Edits to a minibinder against an Acidocella response regulator receiver protein

The target is a response regulator receiver protein from an unclassified Acidocella.

Target sequence: MPKKNKSISKSTPLRILIAEDMASIAHLLCDVLKETGYDVVGPVATCVDAAKLVASSQLDAALLDIHLTDGTSYSLAASLVAQNLPFAFMSGDGAGYLPPEFCDRPTIGKPMSFDALLKMVEMLCASSMAGSPESKKIGI

Starting binder sequence: MRRRRGRRLRRAFRYKERELTIIAEYIEDGETPGDAFAYVRPPESDEDEDLQEFLQREPDEEFMRELRRPAIRVYLELRRRVAQ

Co-folded model of the target and the binder:
């Protein structure tokens, strides 16, 4: 049994799920995030596999391609909303083509700028670390 | 006219018998916040090619795999310098 203590105060990288069905893009995104200091969960190419990882992993944020191998990611996105897990869509069509229930969700356009990716992940993770609406706790 | 200096990094990359130049460049369009980009330039080319486009079309999977992290590191180093 390795010496594993839950009370050990280690700086743990923030954990980002990537759901992207194009392997070359998925590997590139993973490497950018890893080299920046995040942990990557996945990448996965299907909604089914993404859902399994959401259920079995501690996640701080997710990046969801709208089109995955087994269909669109909208049902998965709805489950993340229900769990208050911050996420963004990755889309070649831009935010204007999202269903009404997701029209205000953050979106990264494709082809993806690495700077846009890193800024988006920073924003999503800031929301996750707050854990709840900040205006009531922090005072505006 | 604004001239950018020190906003470009270049690193030679060689793996087995292949080589190219990795380039990161910070580009600022006076009206929008600047952004950093990653490119490669094979030795027979006089034009930079976007890293993501290059990786999508490169048939040698081993070369792609070996290039990816060094190229990302050059990009991230430039990004750190300009974000300061």
């Amino acid at each position: 049994m390795p010496k594993k203590n839950k009370s050990i105060s280690k700086s743990t990288p923030l954990r980002i799920l990537i759901a992207e069905d194009m392997a070359s893009i998925a590997h590139l995104l993973c490497d950018v995030l890893k080299e920046t200091g995040y942990d990557v969960v996945g990448p996965v190419a299907t909604c089914v596999d993404a859902a399994k990882l959401v259920a079995s992993s501690q996640l701080d944020a997710a990046l969801l391609d709208i089109h995955l191998t087994d269909g669109t990611s909208y049902s998965l996105a709805a489950s993340l909303v229900a769990q208050n897990l911050p996420f963004a869509f990755m889309s070649g069509d831009g935010a204007g083509y999202l269903p009404p229930e997701f029209c205000d969700r953050p979106t990264i356009g494709k082809p993806m700028s690495f700077d846009a990716l890193l800024k988006m992940v920073e924003m999503l993770c800031a929301s996750s670390m707050a854990g709840s609406p900040e205006s009531k706790k922090i005072g505006i | 006219m604004r001239r950018r200096r020190g906003r470009r990094l270049r690193r030679a990359f060689r793996y087995k018998e292949r080589e190219l130049t990795i380039i990161a460049e910070y580009i600022e369009d006076g009206e929008t916040p600047g952004d950093a980009f990653a490119y490669v330039r094979p030795p027979e080319s006089d034009e930079d090619e976007d890293l993501q486009e290059f990786l999508q079309r490169e048939p040698d999977e081993e070369f792609m795999r070996e290039l990816r992290r060094p190229a990302i590191r050059v990009y991230l180093e430039l990004r750190r310098r300009v974000a300061q």

All structures and binding effects described here are predicted by computation, and none has been measured in the laboratory.

The Y15F+R69K variant is expected to be a far weaker binder than the starting design. In the parent, binder Y15 makes no lasting contact with the target, while R69, on the second helix, forms salt bridges with target D31 and E35 near the like-charged K34. The variant cannot be placed reliably on the target. Lysine keeps the charge but may bridge the acids less well than arginine, though an effect of Y15F on the fold is also possible.

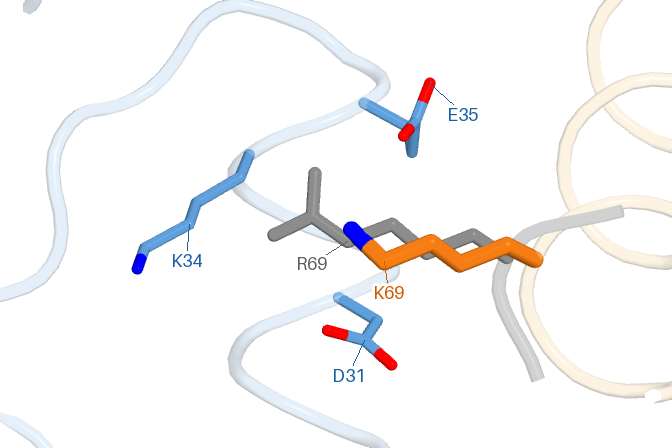
R69K beside target D31, K34 and E35, with the old side chain in gray, the new one in orange and target residues in blue. Here and below, any dashes link polar atoms that lie close in one sampled model; a bond that most other predictions lack is treated as absent in the text.

I72A+R79Q is predicted to impair binding severely. Binder I72 rests against target L28, D31, V32 and E35, and R79, further along the same helix, pairs with target D115 and touches L118. No dependable binding arrangement emerges for the variant. It gives up both nonpolar bulk and a charge pair, and either loss could be responsible.

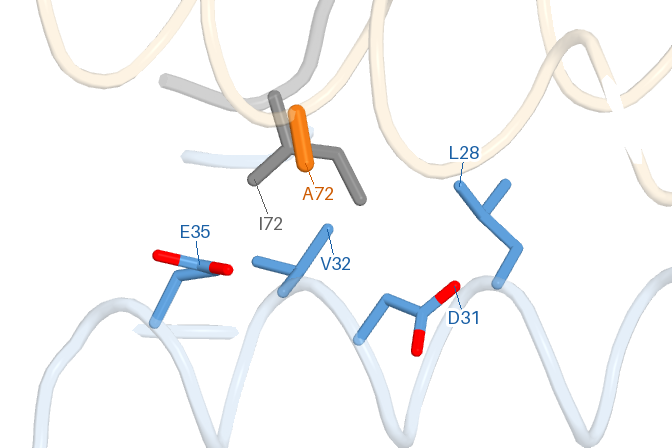
I72A with target L28, D31, V32 and E35.

Q56M leaves predicted binding about the same. On the binder's first helix, glutamine only grazes target S24 and I25, whereas methionine settles against I25. The added nonpolar contact brings no evident benefit, and the parent is kept.

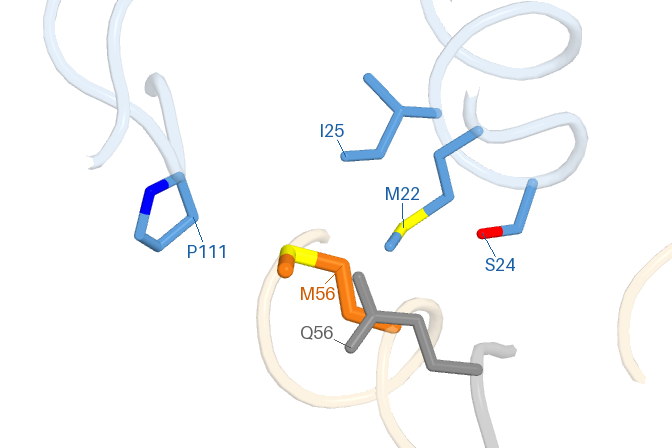
Q56M with target M22, S24, I25 and P111.

With R68Y, the design is a much poorer predicted binder. Binder R68 lies along target H27 and L28 and forms a salt bridge with D31. The tyrosine variant has no well-defined placement, perhaps because a rigid ring cannot follow the target helix and reach D31 as a flexible polar chain can.

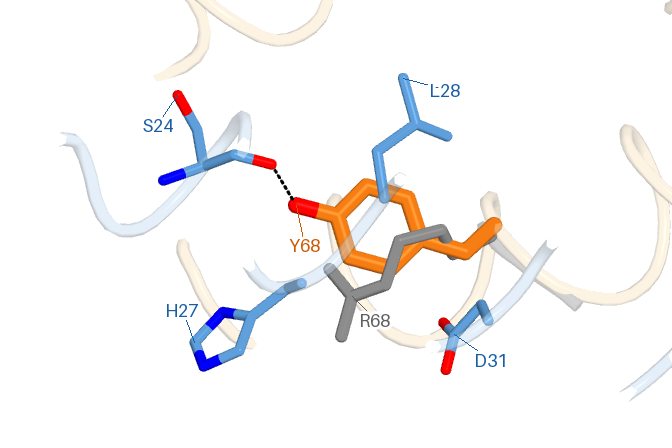
R68Y with target S24, H27, L28 and D31.

D35R+Q56M is expected to give a weaker binder. D35, on the binder's third strand, sits against target D115 despite their like charges, yet arginine there only brushes D115 and K119. Binder M56 meets target I25 and L28, and several other contacts shift. Since Q56M alone is neutral, D35R is the likelier cause, possibly because it brings a positive charge close to target K119.

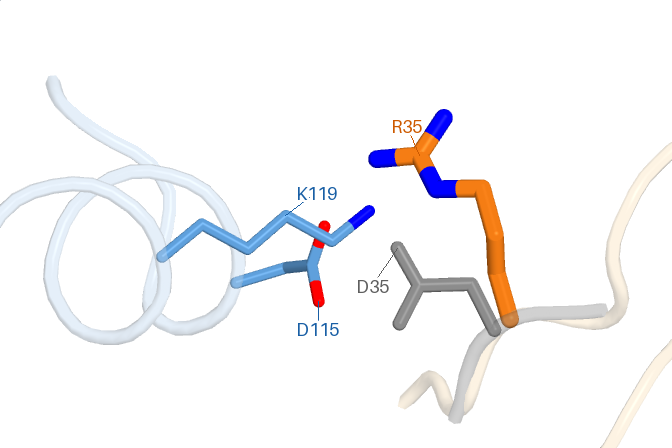
D35R with target D115 and K119, the old binder overlaid on the new pose.

L55F is predicted to impair binding. Leucine on the binder's first helix contacts target L28. Phenylalanine keeps that contact and adds others with target S24, including a backbone hydrogen bond, but binder Q52 loses its hold on L28. The larger ring may disturb the fit of its neighbors.

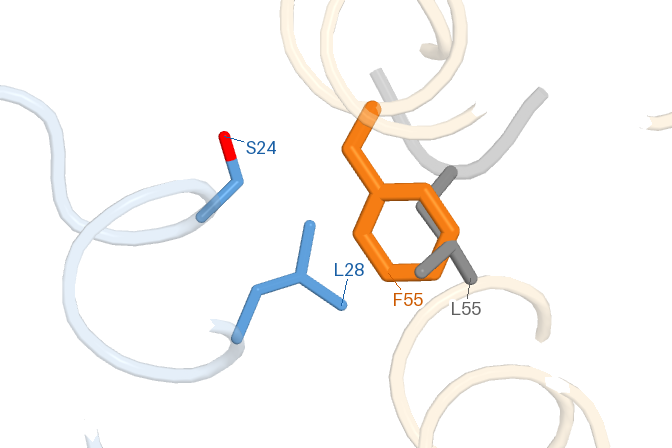
L55F with target S24 and L28.

The R68Q variant is expected to bind about as well as the parent, which is retained. Glutamine loses the contact with target H27 but stays against L28 and replaces the salt bridge to D31 with a hydrogen bond. Together with R68Y, this suggests that a flexible polar side chain matters more here than charge.

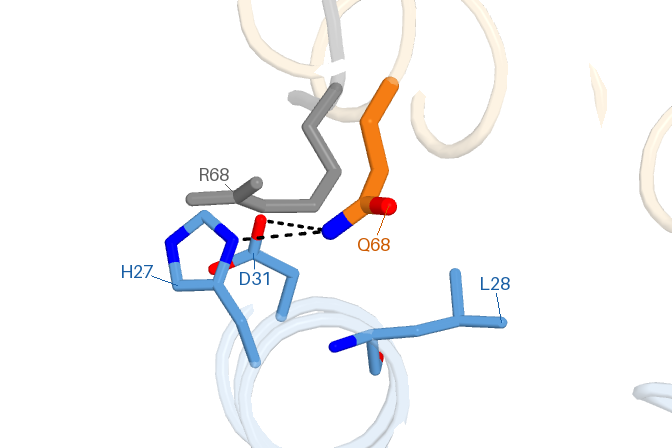
R68Q with target H27, L28 and D31.

R73Y+Y75R yields a far poorer predicted binder. On the parent's second helix, R73 forms a salt bridge with target E35, and Y75 lies against target F114 while hydrogen bonding to the D115 backbone. The variant's position on the target is uncertain. Losing the charge pair or putting a charge against F114 could each account for the result.

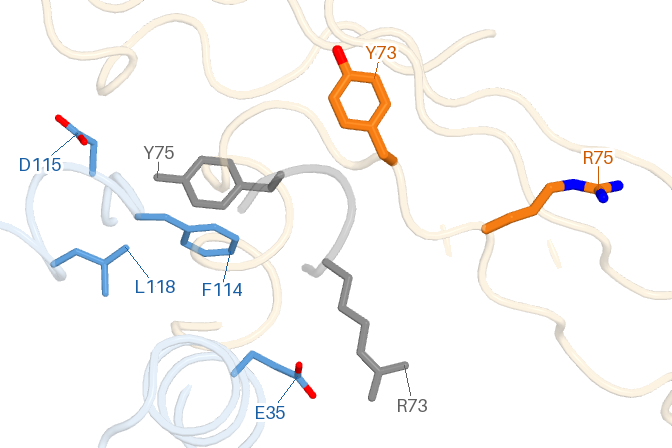
R73Y+Y75R with target E35, F114, D115 and L118, the variant overlaid on the earlier design's pose.

Q52M is predicted to improve binding, and this variant becomes the parent. Glutamine on the binder's first helix touches target L28 and hydrogen bonds to the M112 backbone. Methionine gives up that bond and nestles among target I25, L28 and P111, a nonpolar patch that probably suits it better than an amide. Binder F37, Q56 and Y75 also gain contacts with target S113, M22 and L118, respectively.

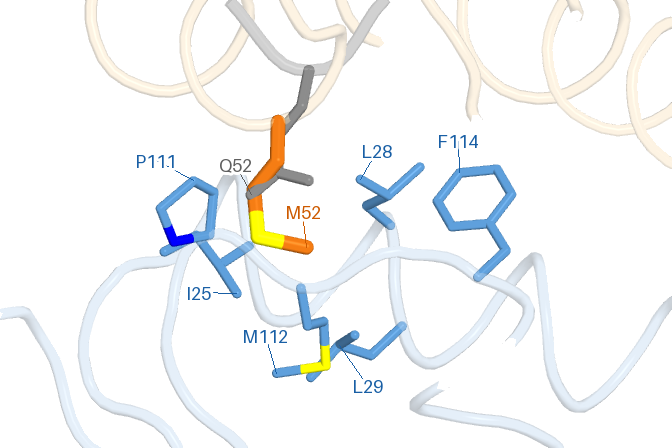
Q52M with target I25, L28, L29, P111, M112 and F114.

The D50Y+Q56Y variant is expected to be a much weaker binder. In the parent, loop residue D50 just reaches target P111, and Q56 lies against target M22 and I25. The variant has no reliable docking arrangement. Bulky rings on either side of binder M52 might crowd the interface, but their separate effects are unknown.

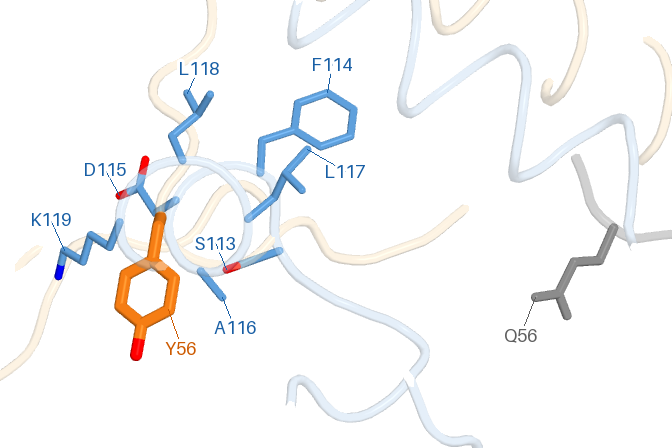
Q56Y with target residues S113 through K119, the variant overlaid on the earlier design's pose.

I72V makes the design a poorer predicted binder. Valine retains isoleucine's contacts with target D31, V32, E35 and F114 but no longer reaches L28, which binder L51 now touches. Binder L76 also parts from target T36. The smaller side chain probably fills this largely nonpolar site less completely.

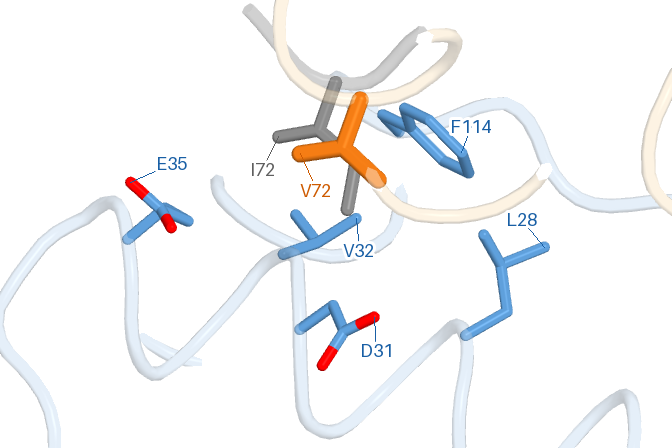
I72V with target L28, D31, V32, E35 and F114.

L55F+Y75H is predicted to impair binding greatly. Binder F55 touches target L28 as leucine does. Y75 in this parent spans target F114, D115 and L118 and hydrogen bonds to D115, whereas histidine keeps only the F114 contact. The backbone bond from binder A36 to D115 is lost too, as are the contacts of binder M52 with I25 and Q56 with M22. L55F alone causes a smaller predicted loss in an earlier parent, so the shorter ring at 75 probably adds to the damage.

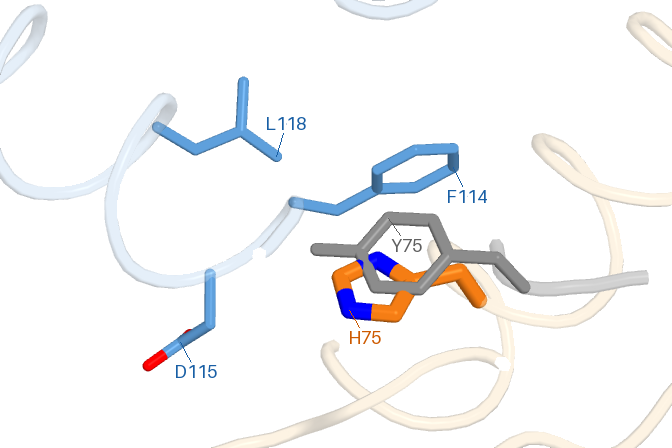
Y75H with target F114, D115 and L118.

Q56A+L76K is expected to give a stronger binder, and both edits are carried forward. Alanine at binder position 56 keeps glutamine's contact with target M22 but not I25. At 76, leucine's contact with target T36 gives way to a lysine salt bridge with E35 and a hydrogen bond to its backbone, while binder R73 releases E35. Lysine plausibly suits this acidic end of the target helix, although neither edit is tested alone. Binder I72 also leaves target L28, so that contact by itself is unlikely to explain the I72V result.

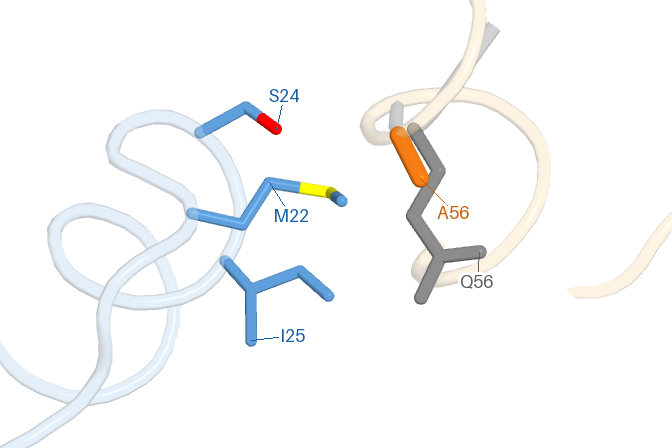
Q56A with target M22, S24 and I25.

D35W+Y75S produces a far poorer predicted binder. In the parent, D35 touches target D115 and forms a salt bridge with K119, while Y75 covers target F114, D115 and L118 and hydrogen bonds to D115. The variant cannot be positioned with any certainty. Tryptophan cannot form the charge pair and serine cannot cover the nonpolar surface, so both edits may contribute.

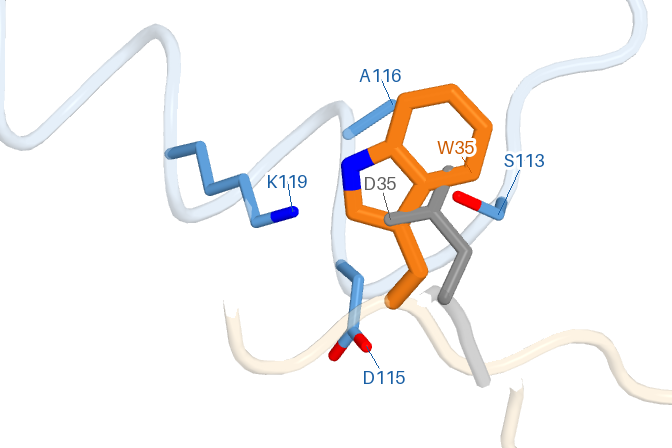
D35W with target S113, D115, A116 and K119, the variant overlaid on the earlier design's pose.

The M64Q variant is a better predicted binder and replaces the parent. Methionine on the binder's second helix rests against target S24, which glutamine only skims. A polar side chain may be more at home beside serine, but the contacts do not explain the gain.

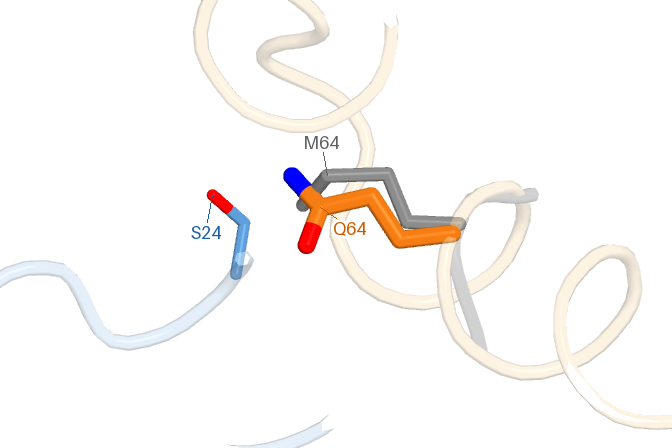
M64Q with target S24.

A36R is expected to make a weaker binder, and the parent stands. A36, on the binder's third strand, hydrogen bonds through its backbone to target D115. Arginine makes no persistent target contact, and binder R79 no longer rests against D115. The long side chain may keep the strand from approaching closely.

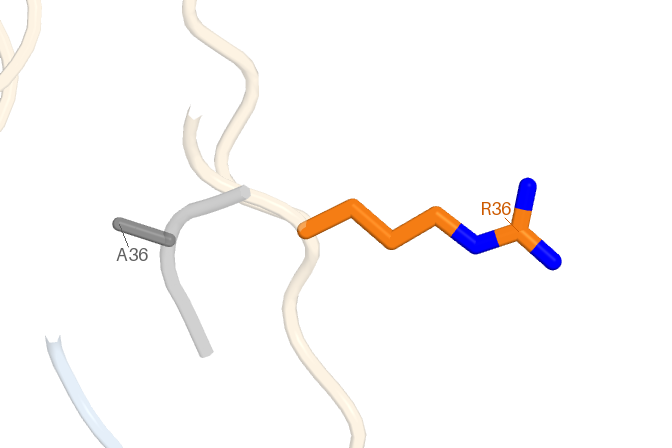
A36R, with the old binder overlaid on the new pose and no target residue near enough to draw.

The best design carries Q52M+Q56A+M64Q+L76K. It is expected to be a far stronger binder than the starting design, and its interface is modelled with confidence.

Final binder sequence: MRRRRGRRLRRAFRYKERELTIIAEYIEDGETPGDAFAYVRPPESDEDEDLMEFLAREPDEEFQRELRRPAIRVYKELRRRVAQ

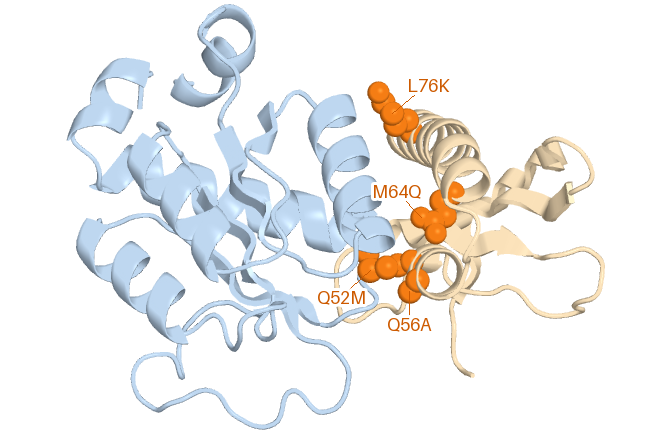
The final complex, with the target in pale blue, the binder in pale orange and side chains that differ from the start as orange spheres.

The predictions favor a binder that covers the target's nonpolar surface at I25, L28, V32, P111 and F114 with well-fitted side chains: methionine at binder position 52, leucine at 55 and isoleucine at 72. Tyrosine at 75 appears to extend this coverage to target L118 while bonding to D115, although it is only ever changed alongside another residue.

Around that surface, the favored design meets target D31 with arginine at 68, where glutamine also serves, and sets K76 against target E35, R79 against D115 and D35 against K119. It has a small residue at 36, where the backbone bonds to D115, alanine at 56 and glutamine at 64. The predictions argue against tyrosine at 68, phenylalanine at 55, a smaller side chain at 72, and arginine at 36 or, probably, at 35.